Q: What surface does the binder cover on this target, a bacterial DUF2958 domain-containing protein? The starting design is a 67-residue minibinder.

Target: MELITKELERKFSNYPIYSQKSMMLDAKVIVKYFNPMGAGTWLVTEAEQLLDGDWKFFGYMHIFEWEWGYVLLSELQEVKLPFGLGIERDLHLADDVTVRNCILK

Starting binder: DEAFEEFLEESLKSERIRELLESDPEAMRELEENYEAQKRMYEEWKRSGGGSRSLTEAFFEFYRNYQ

Predicted starting complex, target first:
Amino acid sequence: MELITKELERKFSNYPIYSQKSMMLDAKVIVKYFNPMGAGTWLVTEAEQLLDGDWKFFGYMHIFEWEWGYVLLSELQEVKLPFGLGIERDLHLADDVTVRNCILK
Amino acid sequence: DEAFEEFLEESLKSERIRELLESDPEAMRELEENYEAQKRMYEEWKRSGGGSRSLTEAFFEFYRNYQ
């Protein structure tokens, strides 16, 4: 599964690193990644492409605890799960959803 | 375990997980084993007071070694 698409690159051109710093939990989630076989949810709000072509994502992340942080596209892509699975991109993320909306169930 | 049930709800959003659970009688056990192994990693990381690594770093190190 592609974790980064041309459409996402276009969206992130409007949401570079630090662009939503003041929003906190009201930041718009541009893409959500998740681990289908364990803990791991990445609510990505901002991103920039690095000089080597990798992507640096910033967002609100849950690995048994919620924390703000960074993750690289290459780091997500390197995860190999049983059954040939990997980190997935949520294909049903609503437009204009906020971090707050995503953590409230 | 409520934490496991919440994880399973997220896991079932994966079409591939749903298909796997329907077709492979060992799939649920593998899912449970992966989750429990990762939970043990988290508990050890926490017991060390976070140590020299962030939780994110511990997460990726876990999967490099798990495979």

A: Its four helices cover mostly loops, along with parts of neighboring strands and a helix. The target offers a loop from N35 to G40, hydrophobic side chains such as W42, I63, F64, F83 and L85, and acidic ones such as E65, E67 and E75. Every structure and binding outcome here comes from computation rather than experiment.

Q: Is the I17L mutant worth pursuing for binding?

A: Not for binding, which is predicted to be unchanged. In helix 2, I17 rests against the target's P36 and L85. Leucine only grazes those two and M37, while the binder's S11 and A27 pick up contacts that may compensate. The starting design remains the current lead.

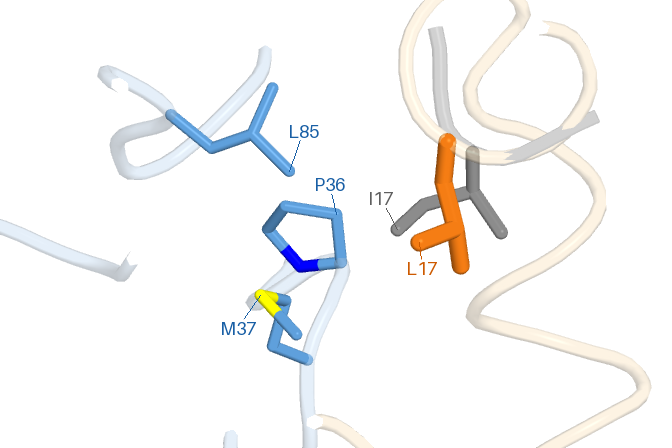
I17L is shown with the old side chain in gray, the new one in orange, and target residues P36, M37 and L85 in blue. Each close-up shows one of several predicted models, with close polar atoms joined by dashes; the description keeps to bonds found in a majority of the models.

Q: Is the F59Y mutant predicted to be the better binder?

A: No, it is predicted to be comparable. Either ring on helix 4 lies against the target's W42 and I63, and tyrosine adds hydrogen bonds to N35 and the backbone of A39. The binder's T56 loses its hydrogen bond to target E67, however, and burying a hydroxyl may cost as much as it returns.

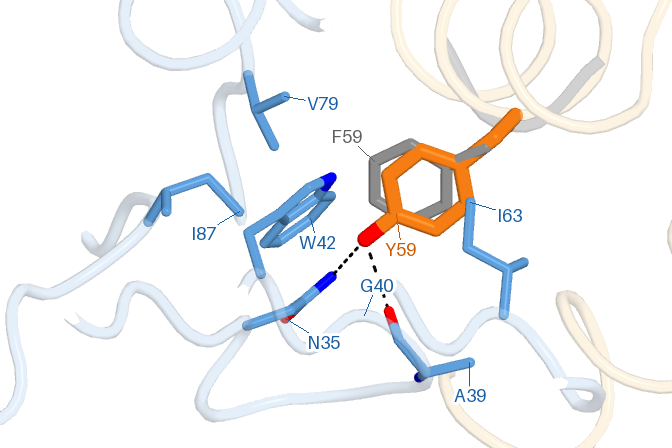
F59Y is shown among target residues including N35, A39, W42 and I63.

Q: How would you tag K39Y: better, worse or tie?

A: A predicted tie. Lysine at this helix 3 position already leans on the target's F64, and tyrosine does the same. The ring apparently offers little beyond what lysine's hydrocarbon stem supplies.

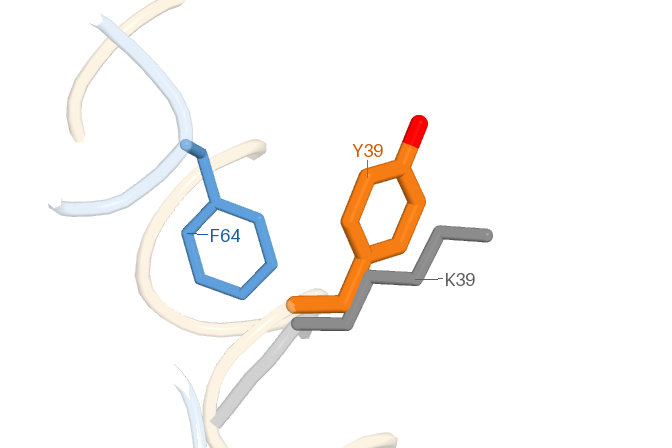
K39Y is shown beside target residue F64.

Q: Say L31Q goes into the binder. Gain, loss or no real change?

A: A predicted loss. L31, in helix 3, touches the target's M37. Glutamine keeps that contact and hydrogen bonds to the backbone of P36. Other contacts appear too, but the binder's N34 stops nestling against M37, and its Y42 loses a hydrogen bond to target E65. A nonpolar neighbor probably suits the methionine better than an amide does.

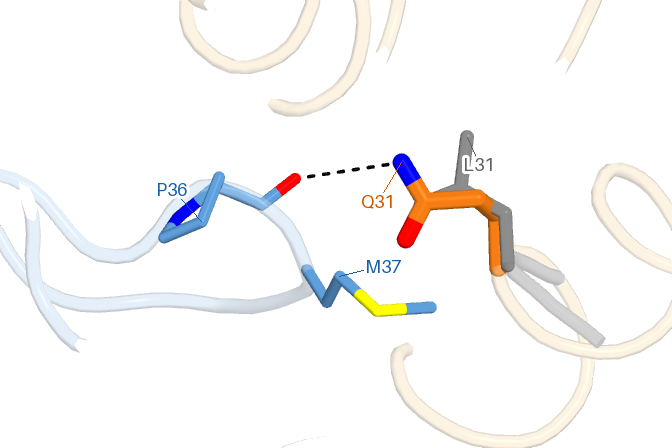
L31Q is shown with target residues P36 and M37.

Q: Does S11A strengthen or weaken the complex?

A: Neither, according to the prediction. S11 in helix 1 hydrogen bonds to the backbone of the target's P36. Alanine trades that bond for nonpolar contact with the proline, which the binder's F7 now also reaches. The exchange seems about even.

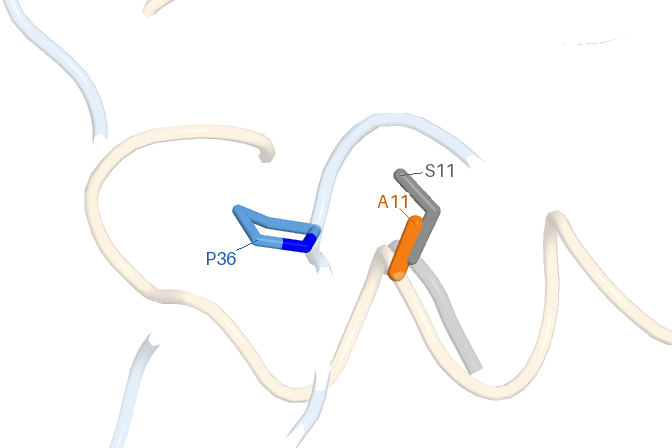
S11A is shown next to target residue P36.

Q: Is S11I, at the same position, worth pursuing?

A: No, it is predicted to bind worse. Isoleucine also replaces the hydrogen bond with nonpolar contact to target P36. Since alanine gives up that bond without penalty, the likelier problem is fitting a bulky, branched side chain so close to the loop.

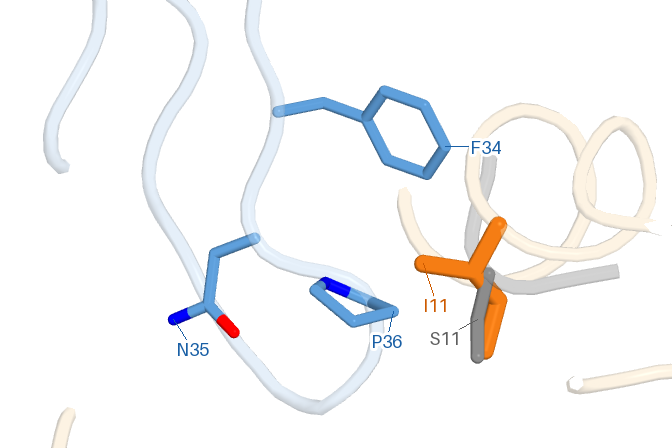
S11I is shown with target residues F34, N35 and P36.

Q: Is F7A expected to make a better binder?

A: No, a comparable one is expected. F7 in helix 1 lies over the target's M37 and G38, whereas alanine makes no lasting contact. This suggests that the ring contributes little overall, even though it sits in the interface.

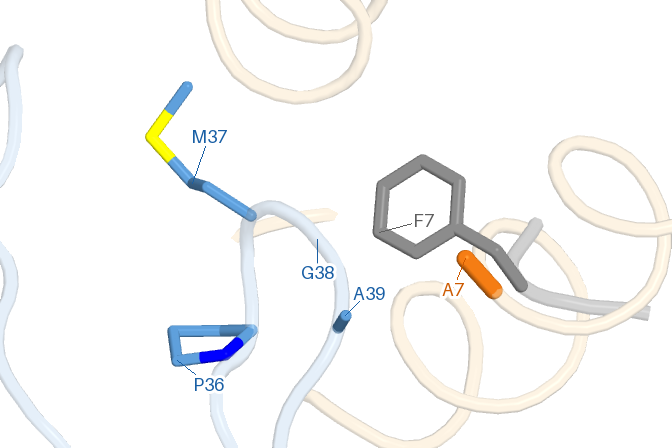
F7A is shown along the target loop from P36 to A39.

Q: Better, worse or tie for E30K?

A: Better, as computed, and this mutant becomes the current lead. Both glutamate and lysine reach from helix 3 to the target's F83, and the charge reversal creates no salt bridge with the target. The binder's N34 gains a hydrogen bond to the backbone of target M37, so the benefit may be indirect, but the contacts don't settle it.

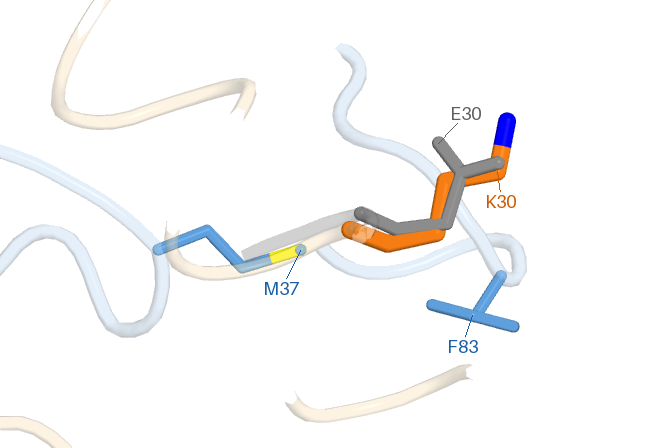
E30K is shown with target residues M37 and F83.

Q: Suppose F60R is added to that lead. Gain, loss or no real change?

A: A loss in modelled binding. F60, in helix 4, sits against the target's V71, E75, L76 and V79. Arginine forms salt bridges with E75 and E78 but abandons the three hydrophobic residues, and the binder's T56 loses its bond to E67. Charge pairs that compete with water probably cannot repay the lost nonpolar contact.

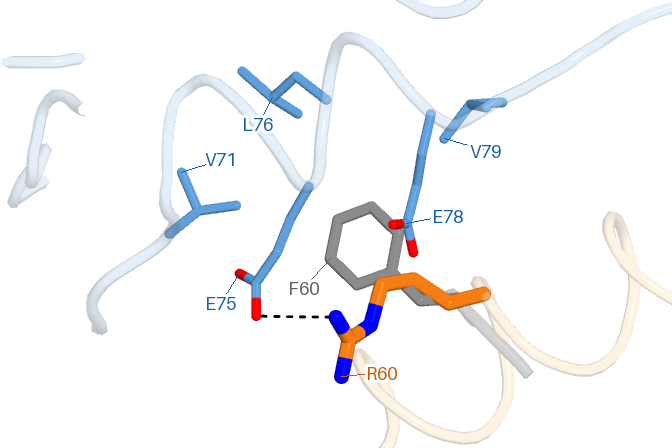
F60R is shown with target residues V71, E75, L76, E78 and V79.

Q: Does F7I strengthen or weaken the complex?

A: It is predicted to strengthen it, so the current lead is now F7I/E30K. Contact shifts from the target's M37 and G38 to G38 and A39. Elsewhere, binder E10 meets target F34 and binder I17 meets M37, while N34 sits less snugly against M37. Since alanine here only ties, the gain probably reflects how isoleucine fits the loop more than removal of the ring.

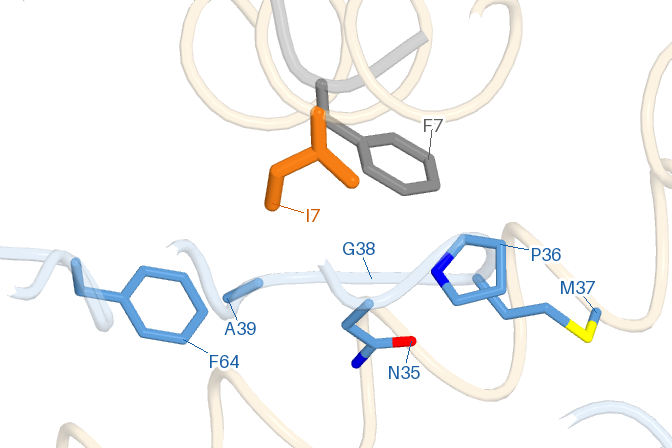
F7I is shown with target residues N35 through A39 and F64.

Q: Is the T56F mutant worth pursuing for binding?

A: No, its predicted binding is far worse. T56 in helix 4 hydrogen bonds to the target's E67. Phenylalanine instead presses against M61, I63 and E67, and binder E10 loses touch with target F34. F59Y sheds the same hydrogen bond without harm, so crowding, or covering a carboxylate with a nonpolar ring, is the more plausible cause.

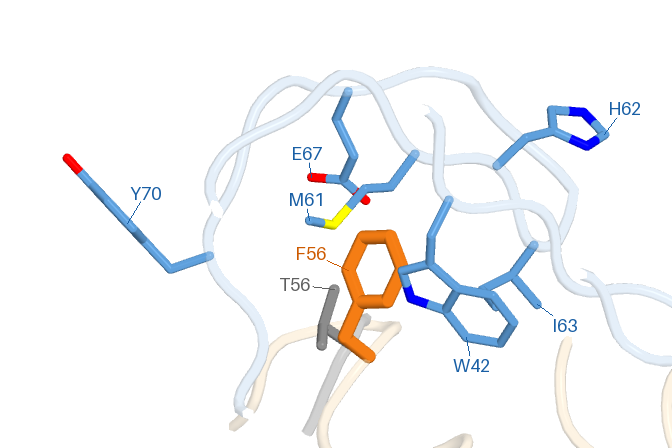
T56F is shown among target residues including M61, I63 and E67.

Q: Is the A3E mutant predicted to be the better binder?

A: Yes, predicted better, and the substitution joins the current lead. A3, near the start of helix 1, has no stable contact with the target, while glutamate is long enough to reach F64. No salt bridge appears, so its methylene groups may be what helps. The binder's Q38 gives up contact with target G38 along the way.

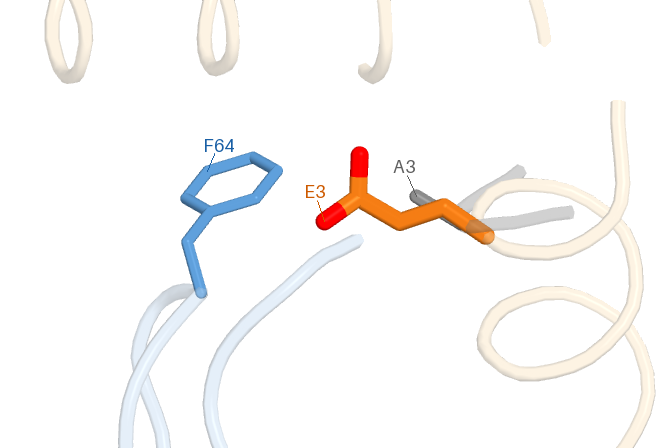
A3E is shown beside target residue F64.

Q: Which tag fits I7N: better, worse or tie?

A: Worse, by a large predicted margin. Asparagine replaces isoleucine's nonpolar contact with target G38 and A39 by a hydrogen bond to the A39 backbone, and binder Q38 regains G38. Lost contact may be only part of it, given that alanine is tolerated in the starting design. An amide here probably also sheds water at a cost the new bond doesn't cover.

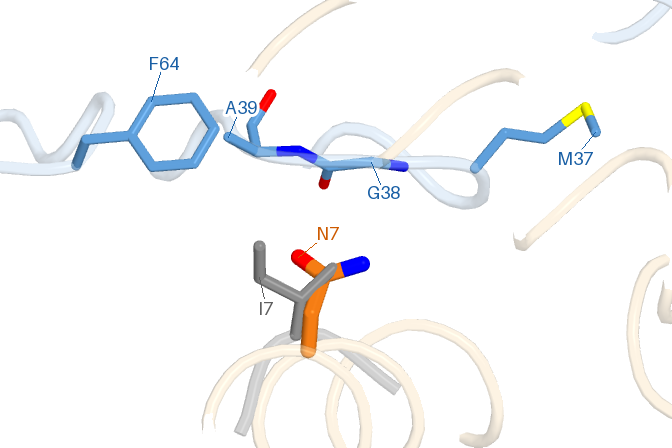
I7N is shown with target residues M37, G38, A39 and F64.

Q: Say K30E restores the original glutamate. Gain, loss or no real change?

A: No real change is predicted, so the current lead keeps K30. Either side chain again touches the target's F83. Lysine's earlier advantage doesn't show once E3 and I7 are present, which suggests that it depends on the rest of the binder and that this site has no firm need for positive charge.

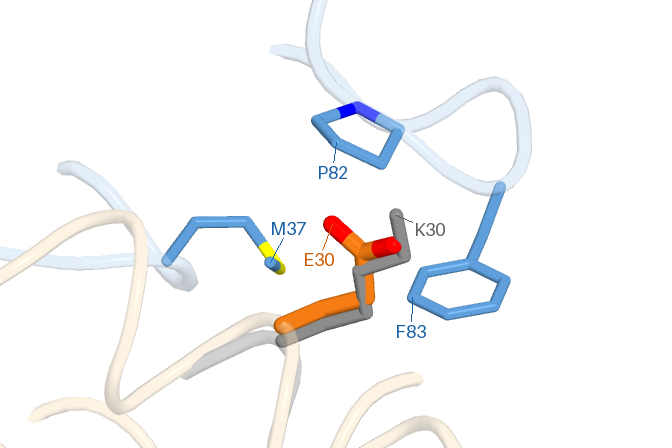
K30E is shown with target residues M37, P82 and F83.

Q: With E3 and I7 in place, does F60R strengthen or weaken the complex?

A: It again weakens the modelled complex. Arginine pairs with the target's E75 and E78 and leaves V71, L76 and V79. This time no other contact is lost, which points more directly to phenylalanine's hydrophobic contacts as what matters.

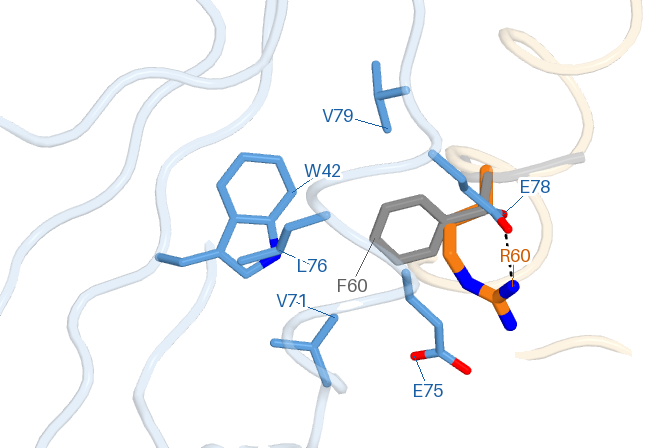
F60R is shown with target residues W42, V71, E75, L76, E78 and V79.

Q: Is W45K worth pursuing?

A: Not for binding, where the prediction is about the same. W45 in helix 3 only brushes the target's E65, and lysine finds no steady partner despite its opposite charge. The binder's L55 and F59 gain contacts without evident benefit. The position looks peripheral, and W45 stays.

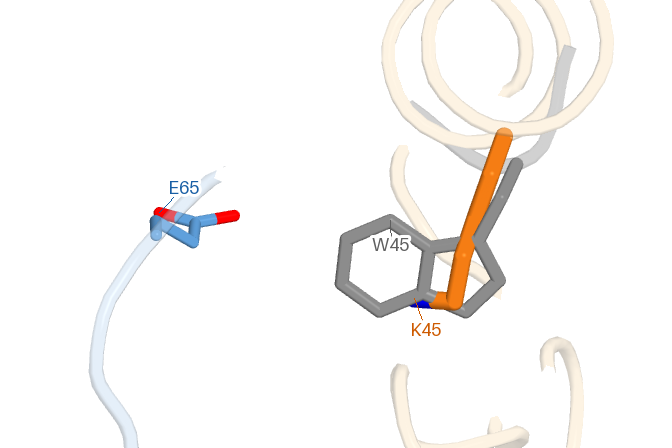
W45K is shown near target residue E65.

Q: Which design comes out best overall?

A: The A3E/F7I/E30K mutant. It is predicted to bind far better than the starting design, and its interface is modelled with confidence.

Final binder: DEEFEEILEESLKSERIRELLESDPEAMRKLEENYEAQKRMYEEWKRSGGGSRSLTEAFFEFYRNYQ

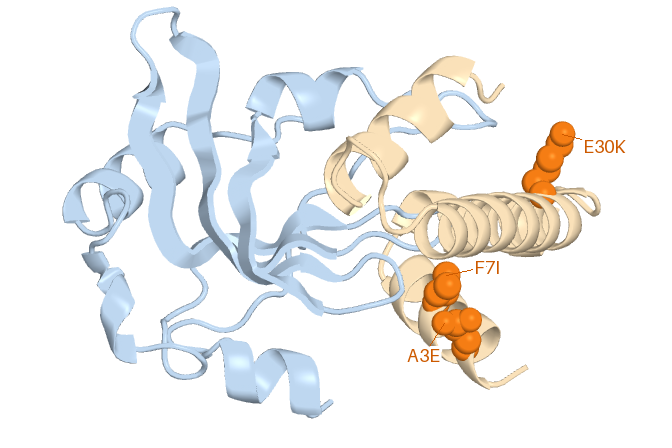
The whole final complex is shown with the target in pale blue, the binder in pale orange, and the A3E/F7I/E30K side chains as orange spheres.

Q: What does this target want from a binder, then?

A: The predictions favor well-fitted nonpolar contact around the target's P36 to A39 loop: isoleucine at binder position 7, leucine at 31, isoleucine or leucine at 17, and a small residue at 11. They also favor glutamate over alanine at 3, reaching target F64. On helix 4, they favor keeping F60 against the target's V71, L76 and V79, and accept phenylalanine or tyrosine at 59.

Polar contacts accompany these, including binder E10 with target K32, S14 with E88, Y42 with E65 and Y63 with N35, though no substitution tests those binder positions. Positions 39 and 45 tolerate the alternatives tried, and lysine at 30 helps only in some contexts.

The predictions argue against bulky replacements at 11 and 56, and against trading hydrophobic contact for an amide at 7 or 31 or an arginine at 60, even when the trade brings a new hydrogen bond or salt bridge.